Scientist: How does a small protein grip a surface where leucines and aromatic rings lie among charged side chains and loops with polar backbone? That is the problem at this site on ribonuclease VapC from Curtobacterium.

The target sequence is: MVLDANVVIALLDEGDGLHERAYDLVEDHAWDEFCTSALTLAEMLVRPASRGHADRERGTIERLGVSVVPVTGRTARWAADMRASRRLGMPDAVVLVTAQAVHGQLATFDRKLRRIAQAEGLDLAEP

The starting minibinder, 72 residues long, is: MTKREKNLMVFRKLMVLGFLAERREGIPPPDWEIEDYDELFDEVFPEEPEEISEEDAEAILEFAKEYARRVR

The predicted pose of the binder on its target:
């Protein structure tokens, strides 16, 4: 299962309005292998980095069993095509193509990204 | 992924979830290393299951939550 940044950010921040939904999603999928792209990991760590807690939060993500998928040249080309055809931001395009590459479900709270993922034939975690 | 690797992944994930559920403002959650989780797994499951059941998952979550409540 590929995790979008907003799921992990919500999980790690009790004050996030989607915290309990992120918790329930991860609990319900506890037996699944989790992954995220290297770019998505960077997004998750921006605010922790500004607060001096990036290493701690990265360690928590690792202990949750979230593996990191590299953004290769092939993945980058695929993301460029996706962004161009679907008018996505680059982070969202990388999330989509990462899910396609690993043949995995996508977990995200972003409604636009969910709609485009369905149009691309991806399975979504959480209806 | 071997049976053991999957069981350890599930166990760590549930323990971390329980720690996060009881997170306190200004107090970091328990900062265990991978080895700490794996040692506890071996203590809790001296006879390793084929798969962590939903019943076991609930017990693991409750243990982690209770542990986090007591950490000072």
């Amino acid at each position: 299962m590929v995790l979008d940044a907003n799921v992990v950010i919500a999980l790690l921040d009790e004050g996030d309005g989607l915290h309990e939904r992120a918790y329930d999603l991860v609990e319900d999928h506890a037996w699944d292998e989790f992954c995220t792209s290297a770019l998505t990991l960077a997004e998750m760590l921006v605010r922790p980095a500004s607060r001096g807690h990036a290493d701690r939060e990265r360690g928590t993500i690792e202990r949750l069993g979230v593996s990191v998928v590299p953004v290769t040249g092939r993945t980058a080309r695929w993301a460029a095509d996706m962004r161009a055809s679907r008018r996505l931001g680059m982070p969202d395009a990388v999330v989509l193509v990462t899910a396609q590459a690993v043949h995995g479900q996508l977990a995200t709270f972003d409604r636009k990204l969910r709609r485009i993922a369905q149009a691309e034939g991806l399975d979504l975690a959480e209806p | 992924m071997t049976k053991r690797e999957k069981n350890l992944m599930v166990f760590r994930k549930l323990m971390v979830l329980g720690f996060l559920a009881e997170r306190r403002e200004g107090i970091p959650p328990p900062d265990w290393e991978i080895e700490d989780y794996d040692e506890l797994f071996d203590e809790v499951f001296p006879e390793e299951p084929e798969e962590i059941s939903e019943e076991d998952a609930e017990a693991i979550l409750e243990f982690a939550k209770e542990y986090a409540r007591r950490v000072r």

Colleague: All structures and binding effects here are computed, not measured. The binder's first helix lies across target Leu11, Leu12, Tyr23, Val26, Ala30 and Leu64. Its second helix meets target Arg63, and its third meets target Trp31.

Scientist: What does p.Glu54Met + p.Leu61Val do in the binder's third helix?

Colleague: It is predicted to boost binding, so this design becomes the current lead. Binder Met54 rests against target Trp31 as the glutamate does, while the shorter Val61 eases off target Glu27 and only grazes it and Tyr23. Binder Leu17 gains a backbone hydrogen bond to target Tyr23, and binder Arg23 a salt bridge to target Glu14. The first helix may settle better, but neither mutation can be credited alone.

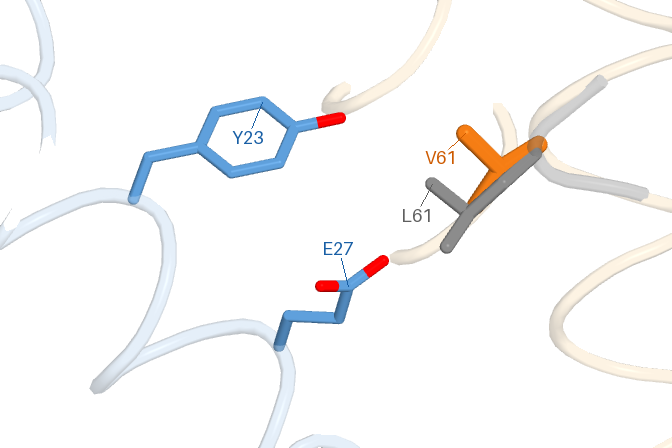
Binder p.Leu61Val beside target Tyr23 and Glu27, with the old side chain gray, the new one orange and target residues blue. Throughout, dashed lines are the polar contacts of just the one model drawn; the text follows the consensus of the predictions, so the two can differ.

Scientist: And p.Val10Phe + p.Ile52Met?

Colleague: Predicted binding is greatly diminished. Binder Phe10 still touches target Ala30 and Trp31, and loop residue 52 keeps its backbone hydrogen bond to that tryptophan. Elsewhere, binder Met9, Leu20 and Ala57 lose contact with target Asp32, Leu12 and Trp31, respectively. The larger ring may wedge the surfaces apart, though the methionine could contribute.

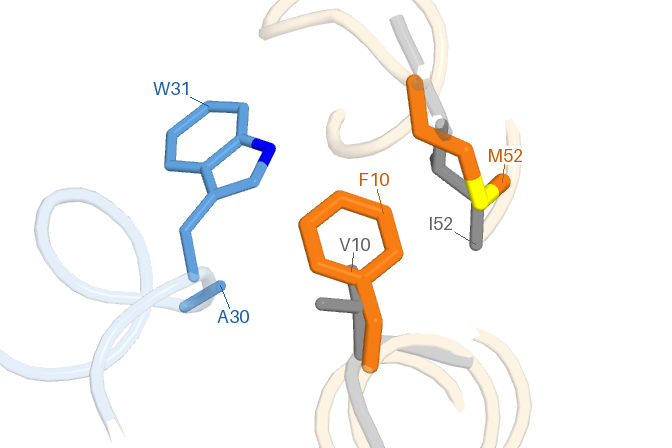
Binder p.Val10Phe + p.Ile52Met with target Ala30 and Trp31.

Scientist: How does p.Lys13Arg + p.Met54Lys fare?

Colleague: The pair is predicted to boost binding, and both join Val61 in the current lead. In the binder's first helix, Lys13 hydrogen bonds to the backbone of target Ala30 and Asp32. Arginine keeps those bonds, adds others to the backbone of target Leu64 and Gly65, and touches target Val26. Its broad guanidinium group seems suited to bridging the two stretches of chain. Binder Lys54 only brushes target Trp31, but its share of the effect is not isolated.

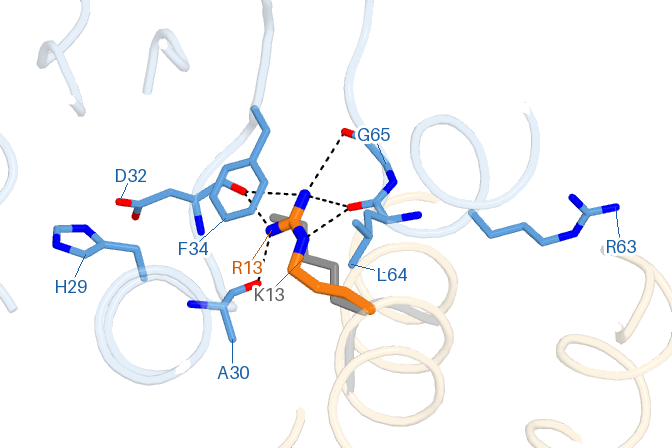
Binder p.Lys13Arg among target Ala30, Asp32, Phe34, Leu64 and Gly65.

Scientist: What about p.Glu33Asn, in the loop after the first helix?

Colleague: Predicted binding is essentially unchanged, so the glutamate stays. Binder Glu33 forms a salt bridge with target Arg63, whereas asparagine finds no lasting partner. That charge pair apparently adds little, perhaps because water competes for both groups.

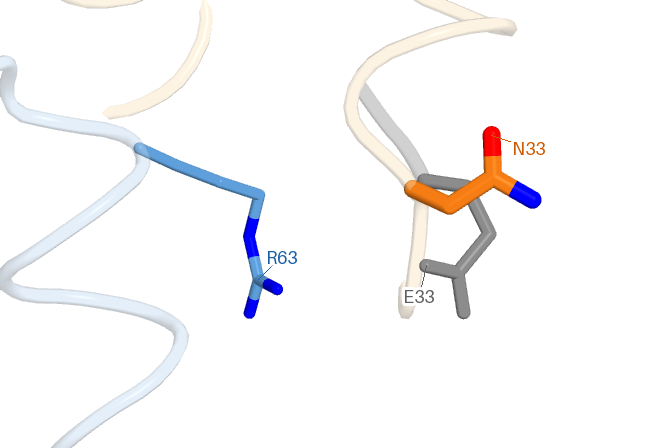
Binder p.Glu33Asn with target Arg63.

Scientist: What happens with p.Arg13Pro + p.Tyr37Phe?

Colleague: This design is predicted to diminish binding. Binder Pro13 still touches target Ala30, Phe34 and Leu64, but makes none of arginine's hydrogen bonds, and proline can also strain a helix. Binder Phe37 leans on target Arg63 just as tyrosine does, which makes position 13 the likelier cause.

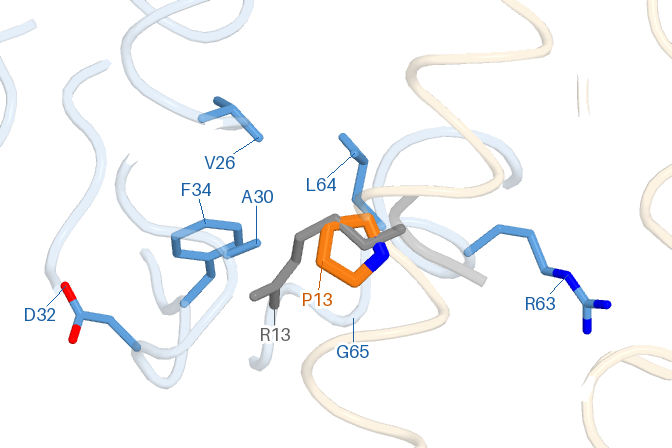
Binder p.Arg13Pro near target Ala30, Asp32, Phe34 and Leu64.

Scientist: And p.Arg13Trp + p.Glu33Phe?

Colleague: Together they are predicted to diminish binding sharply. Binder Trp13 reaches target Leu11 and Val66 as well as Val26, Phe34 and Leu64, but the hydrogen bonds to the target backbone vanish. Binder Phe33 trades the salt bridge with target Arg63 for a faint touch on target Thr60 and Leu64. Hydrophobic bulk seems a poor substitute for the polar contacts.

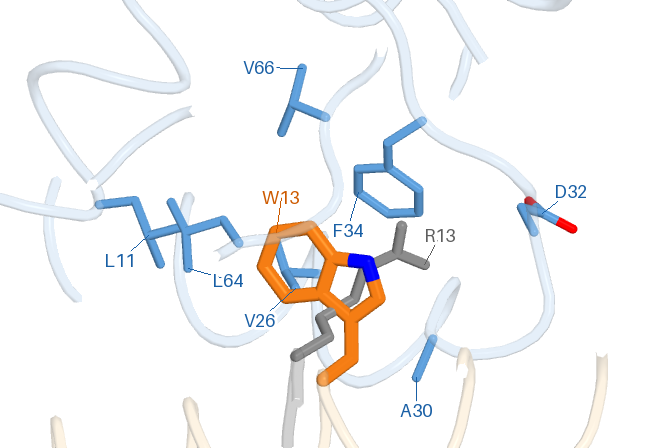
Binder p.Arg13Trp among target Leu11, Val26, Phe34, Leu64 and Val66.

Scientist: Where does p.Met9Arg + p.Arg13Lys land?

Colleague: Below the current lead, with predicted binding diminished. Binder Arg9 turns a glancing contact into a salt bridge with target Glu33. Binder Lys13 still bonds to the backbone of target Ala30 and Asp32, but no longer to that of Leu64 and Gly65. This suggests that arginine's shape matters beyond its charge, although Arg9 may carry its own cost.

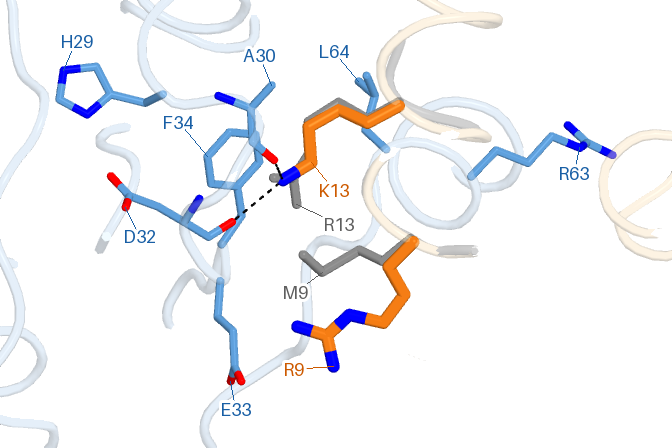
Binder p.Met9Arg + p.Arg13Lys with target Ala30, Asp32, Glu33 and Leu64.

Scientist: What of p.Leu14Ile + p.Arg24Tyr?

Colleague: It is predicted to diminish binding greatly, and the binder cannot be placed reliably. In the current lead, binder Leu14 and Arg24 only skim target Ala30 and Glu14, respectively. Such light contacts do not explain so large a loss.

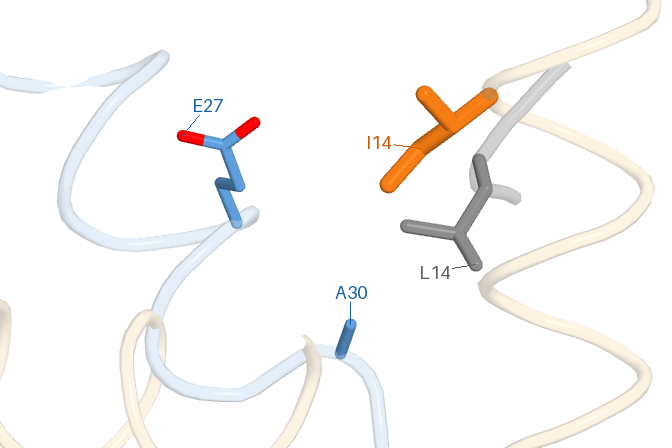
Binder p.Leu14Ile, laid onto the current lead's pose, beside target Glu27 and Ala30.

Scientist: How about p.Arg13Tyr + p.Arg24Lys?

Colleague: Predicted binding is severely diminished, with no dependable arrangement of the complex. Lysine preserves the charge at binder position 24, whereas tyrosine at 13 cannot reproduce arginine's spread of hydrogen bond donors. I suspect the tyrosine, but that is an inference.

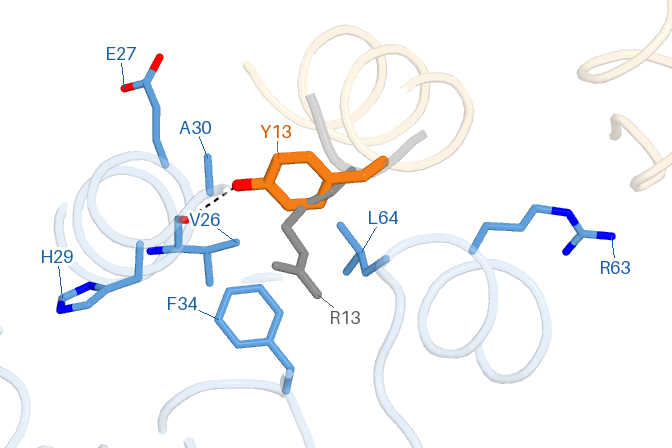
Binder p.Arg13Tyr with target Val26, Ala30, Phe34 and Leu64.

Scientist: What comes of p.Arg23Glu + p.Glu25Tyr?

Colleague: Predicted binding holds about level, and neither mutation is kept. Binder Arg23 bonds to the backbone of target Leu12 and pairs with target Glu57, but also sits near the positive target Arg56. Neither Glu23 nor Tyr25, which replaces a residue grazing target Glu14, makes a persistent contact. Losing attraction and repulsion together may roughly cancel.

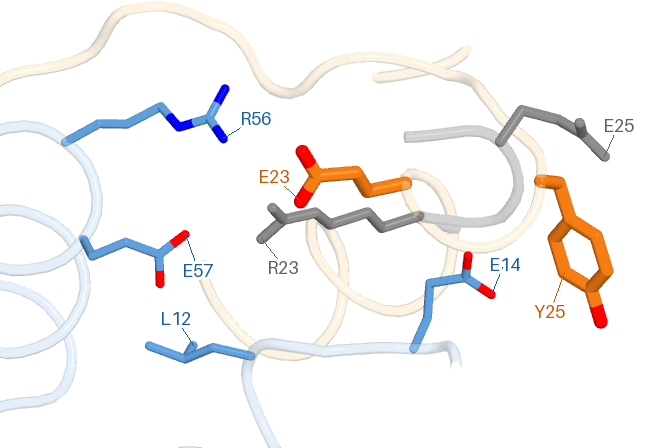
Binder p.Arg23Glu + p.Glu25Tyr with target Leu12, Glu14, Arg56 and Glu57.

Scientist: And p.Arg13Leu + p.Lys54Glu?

Colleague: That combination is predicted to diminish binding. Binder Leu13 keeps the nonpolar contacts with target Val26, Ala30, Phe34 and Leu64, but its side chain cannot hydrogen bond. Binder Glu54 settles against target Trp31 again. Filling the space at 13 appears insufficient, though the charge reversal at 54 may also count.

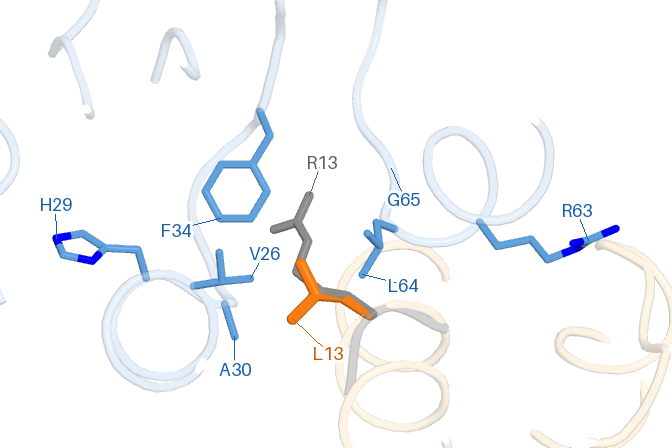
Binder p.Arg13Leu among target Val26, Ala30, Phe34 and Leu64.

Scientist: What is the effect of p.Met1Arg + p.Arg13Glu?

Colleague: It is predicted to diminish binding drastically, and no trustworthy pose emerges. In the current lead, binder Met1 touches target Glu33 and binder Arg13 donates hydrogen bonds to the target backbone. Glutamate would face those carbonyl oxygens with a negative charge, a plausible mismatch, though the two mutations are not separated.

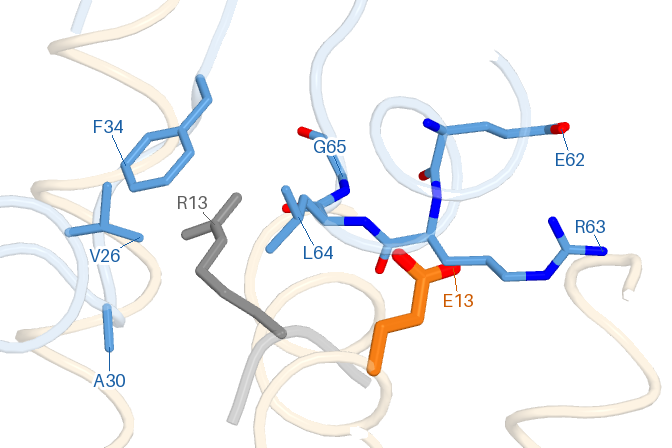
Binder p.Arg13Glu, laid onto the current lead's pose, near target Ala30, Phe34, Leu64 and Gly65.

Scientist: How does p.Val10Trp + p.Val16Glu compare?

Colleague: Predicted binding is strongly diminished, and the binder's position is uncertain. In the current lead, binder Val10 sits against target Trp31, and binder Val16 against target Arg63 and Leu64. Tryptophan may crowd the first spot, and glutamate may bury a charge beside the leucine at the second.

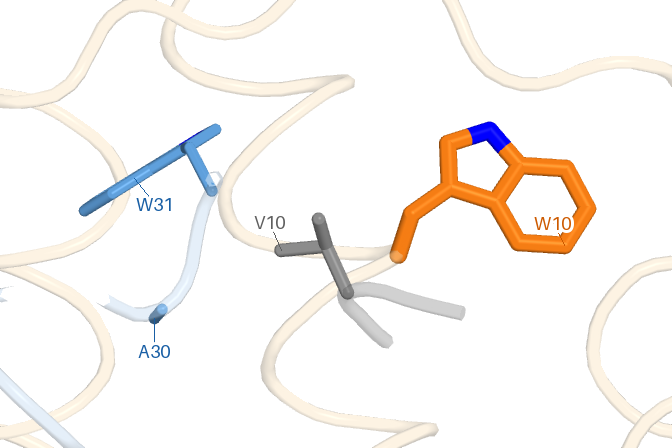
Binder p.Val10Trp, laid onto the current lead's pose, with target Ala30 and Trp31.

Scientist: What does p.Lys54Tyr do by itself?

Colleague: It leaves predicted binding much the same, so lysine stays. Binder Tyr54 lies against target Trp31, which lysine hardly reaches, while binder Arg23 loses its salt bridge to target Glu57. Closer contact with the tryptophan from this position seems to bring no net benefit.

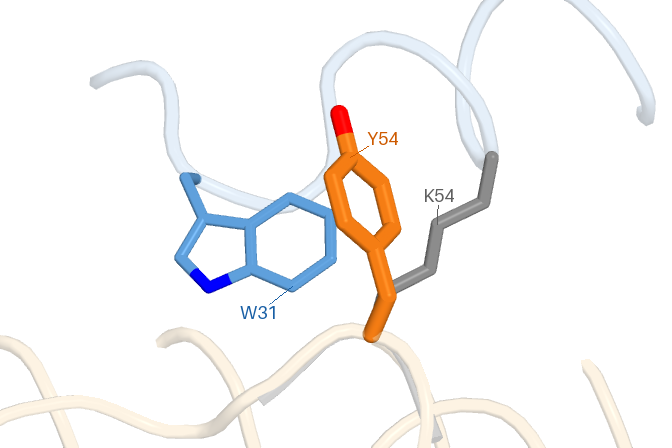
Binder p.Lys54Tyr beside target Trp31.

Scientist: And p.Met9Glu + p.Arg13Tyr?

Colleague: These are predicted to diminish binding steeply, leaving no reliable model of the contacts. Binder Glu9 would lie near the acidic target Asp32 and Glu33, and Tyr13 removes the arginine that bridges the target backbone. Both designs with Tyr13 fare badly, which points toward it without isolating it.

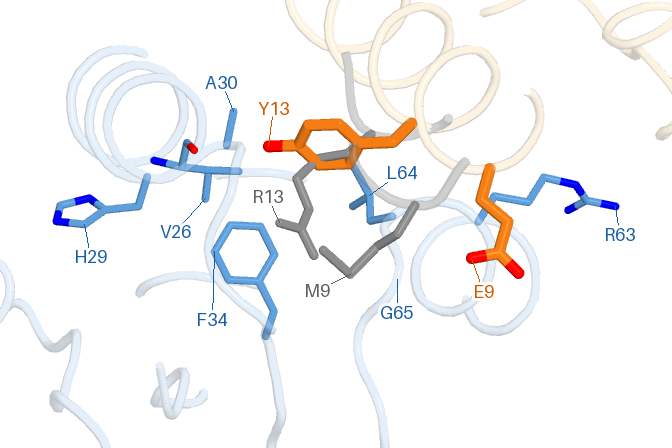
Binder p.Met9Glu + p.Arg13Tyr with target Val26, Ala30, Phe34, Leu64 and Gly65.

Scientist: What about p.Trp32Leu, in the loop after the first helix?

Colleague: Leucine there is predicted to boost binding, and this design becomes the current lead. Binder residue 32 hydrogen bonds to target Arg63 through its backbone either way. Binder Leu14 gains contact with target Ala30, binder Leu17 bonds to target Tyr23, and binder Arg23 leaves target Arg56 and Glu57. Similar shifts occur in designs with no gain, so the contacts do not fully explain this one. The smaller side chain may let the loop sit more comfortably.

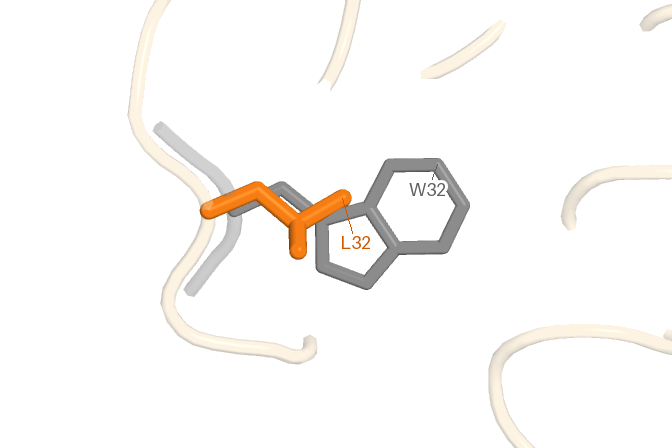
Binder p.Trp32Leu, with no target residue near enough to be drawn.

Scientist: How does p.Met1Tyr + p.Gly18Trp turn out?

Colleague: Predicted binding is greatly diminished. Binder residue 1 still touches target Glu33, and binder residue 18 still just grazes target Tyr23. Binder Lys6 and Leu14 lose target Trp31 and Ala30, while binder Ile34 picks up target Glu62. A bulky ring replacing glycine might shift the first helix, but these modest changes leave the size of the loss unexplained.

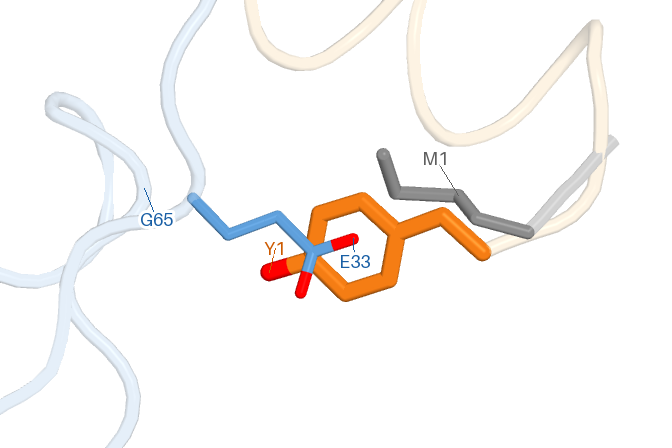
Binder p.Met1Tyr with target Glu33 and Gly65.

Scientist: And p.Arg24Pro?

Colleague: It is predicted to diminish binding. In the current lead, binder Arg24 rests on target Glu14 and His19, and proline holds on to neither. Proline also lacks the amide hydrogen that a helix uses, so the cost may combine lost contact with distortion near the end of the first helix.

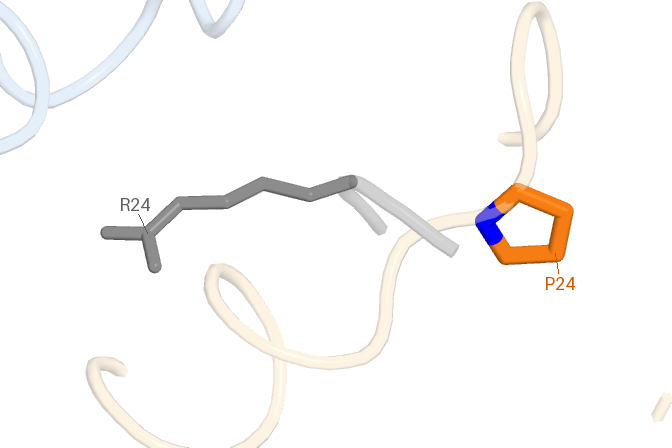
Binder p.Arg24Pro, with the old binder laid onto the new pose and no target residue near enough to be drawn.

Scientist: What happens with p.Tyr37Glu + p.Ala57Ser?

Colleague: The pair is predicted to diminish binding sharply. Binder Tyr37 lies against target Arg63, which glutamate scarcely touches despite its opposite charge. Binder Ser57 keeps alanine's contact with target Trp31 but brings a hydroxyl to it, and binder Met1 and Lys6 lose target Glu33 and Trp31. Either the missing ring or the added polarity could be responsible.

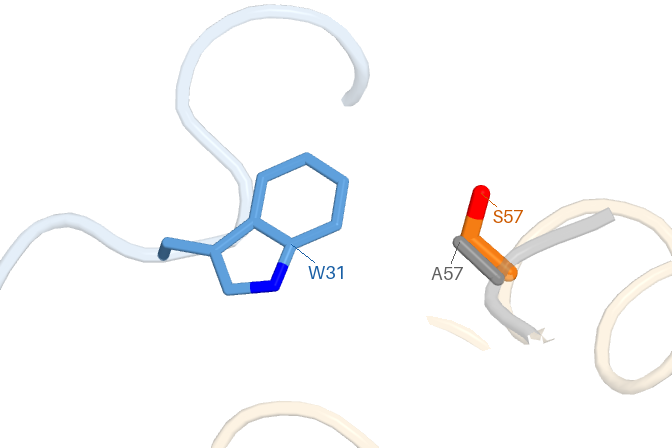
Binder p.Ala57Ser beside target Trp31.

Scientist: Which design is best overall?

Colleague: The one carrying p.Lys13Arg + p.Trp32Leu + p.Glu54Lys + p.Leu61Val relative to the start, a set predicted to boost binding greatly.

Its sequence is: MTKREKNLMVFRRLMVLGFLAERREGIPPPDLEIEDYDELFDEVFPEEPEEISKEDAEAIVEFAKEYARRVR

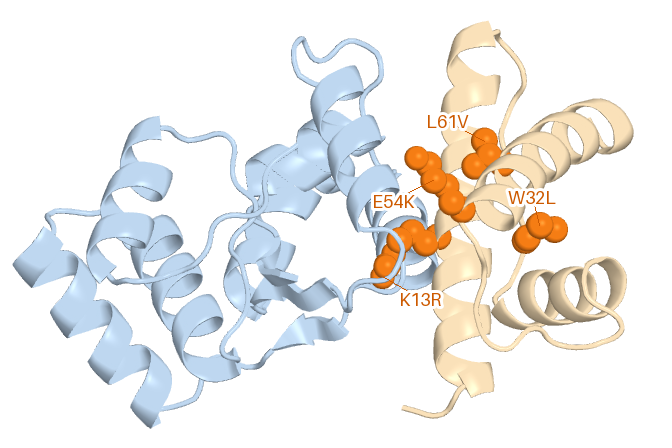
The whole final complex, with the target pale blue, the binder pale orange and side chains that differ from the start as orange spheres.

Scientist: So what does this target want from a binder?

Colleague: The predictions favor a helix with arginine at position 13, lying against target Val26, Ala30 and Phe34 while hydrogen bonding to the backbone of target Ala30, Asp32, Leu64 and Gly65. Every design that replaces it fares worse, though each carries a second mutation.

Around it, they favor modest nonpolar side chains: binder Val10 and Ala57 on target Trp31, binder Val16 on target Arg63 and Leu64, binder Leu17 and Ala21 on target Tyr23, and binder Leu20 on target Leu11 and Leu12. At the edges, binder Arg24 meets target Glu14 and His19, and a ring at binder position 37 covers target Arg63. Binder loop positions 32 and 52 bond through their backbones, with leucine preferred to tryptophan at 32. Binder positions 23, 25 and 54 look more permissive, and 33 tolerates asparagine.

The predictions disfavor proline in the first helix, and designs that put large rings at binder positions 10, 13 or 18, or glutamate at 13, 16 or 37. Salt bridges alone seem to earn little here, so the favored approach is to satisfy the target's backbone and fit snugly around it.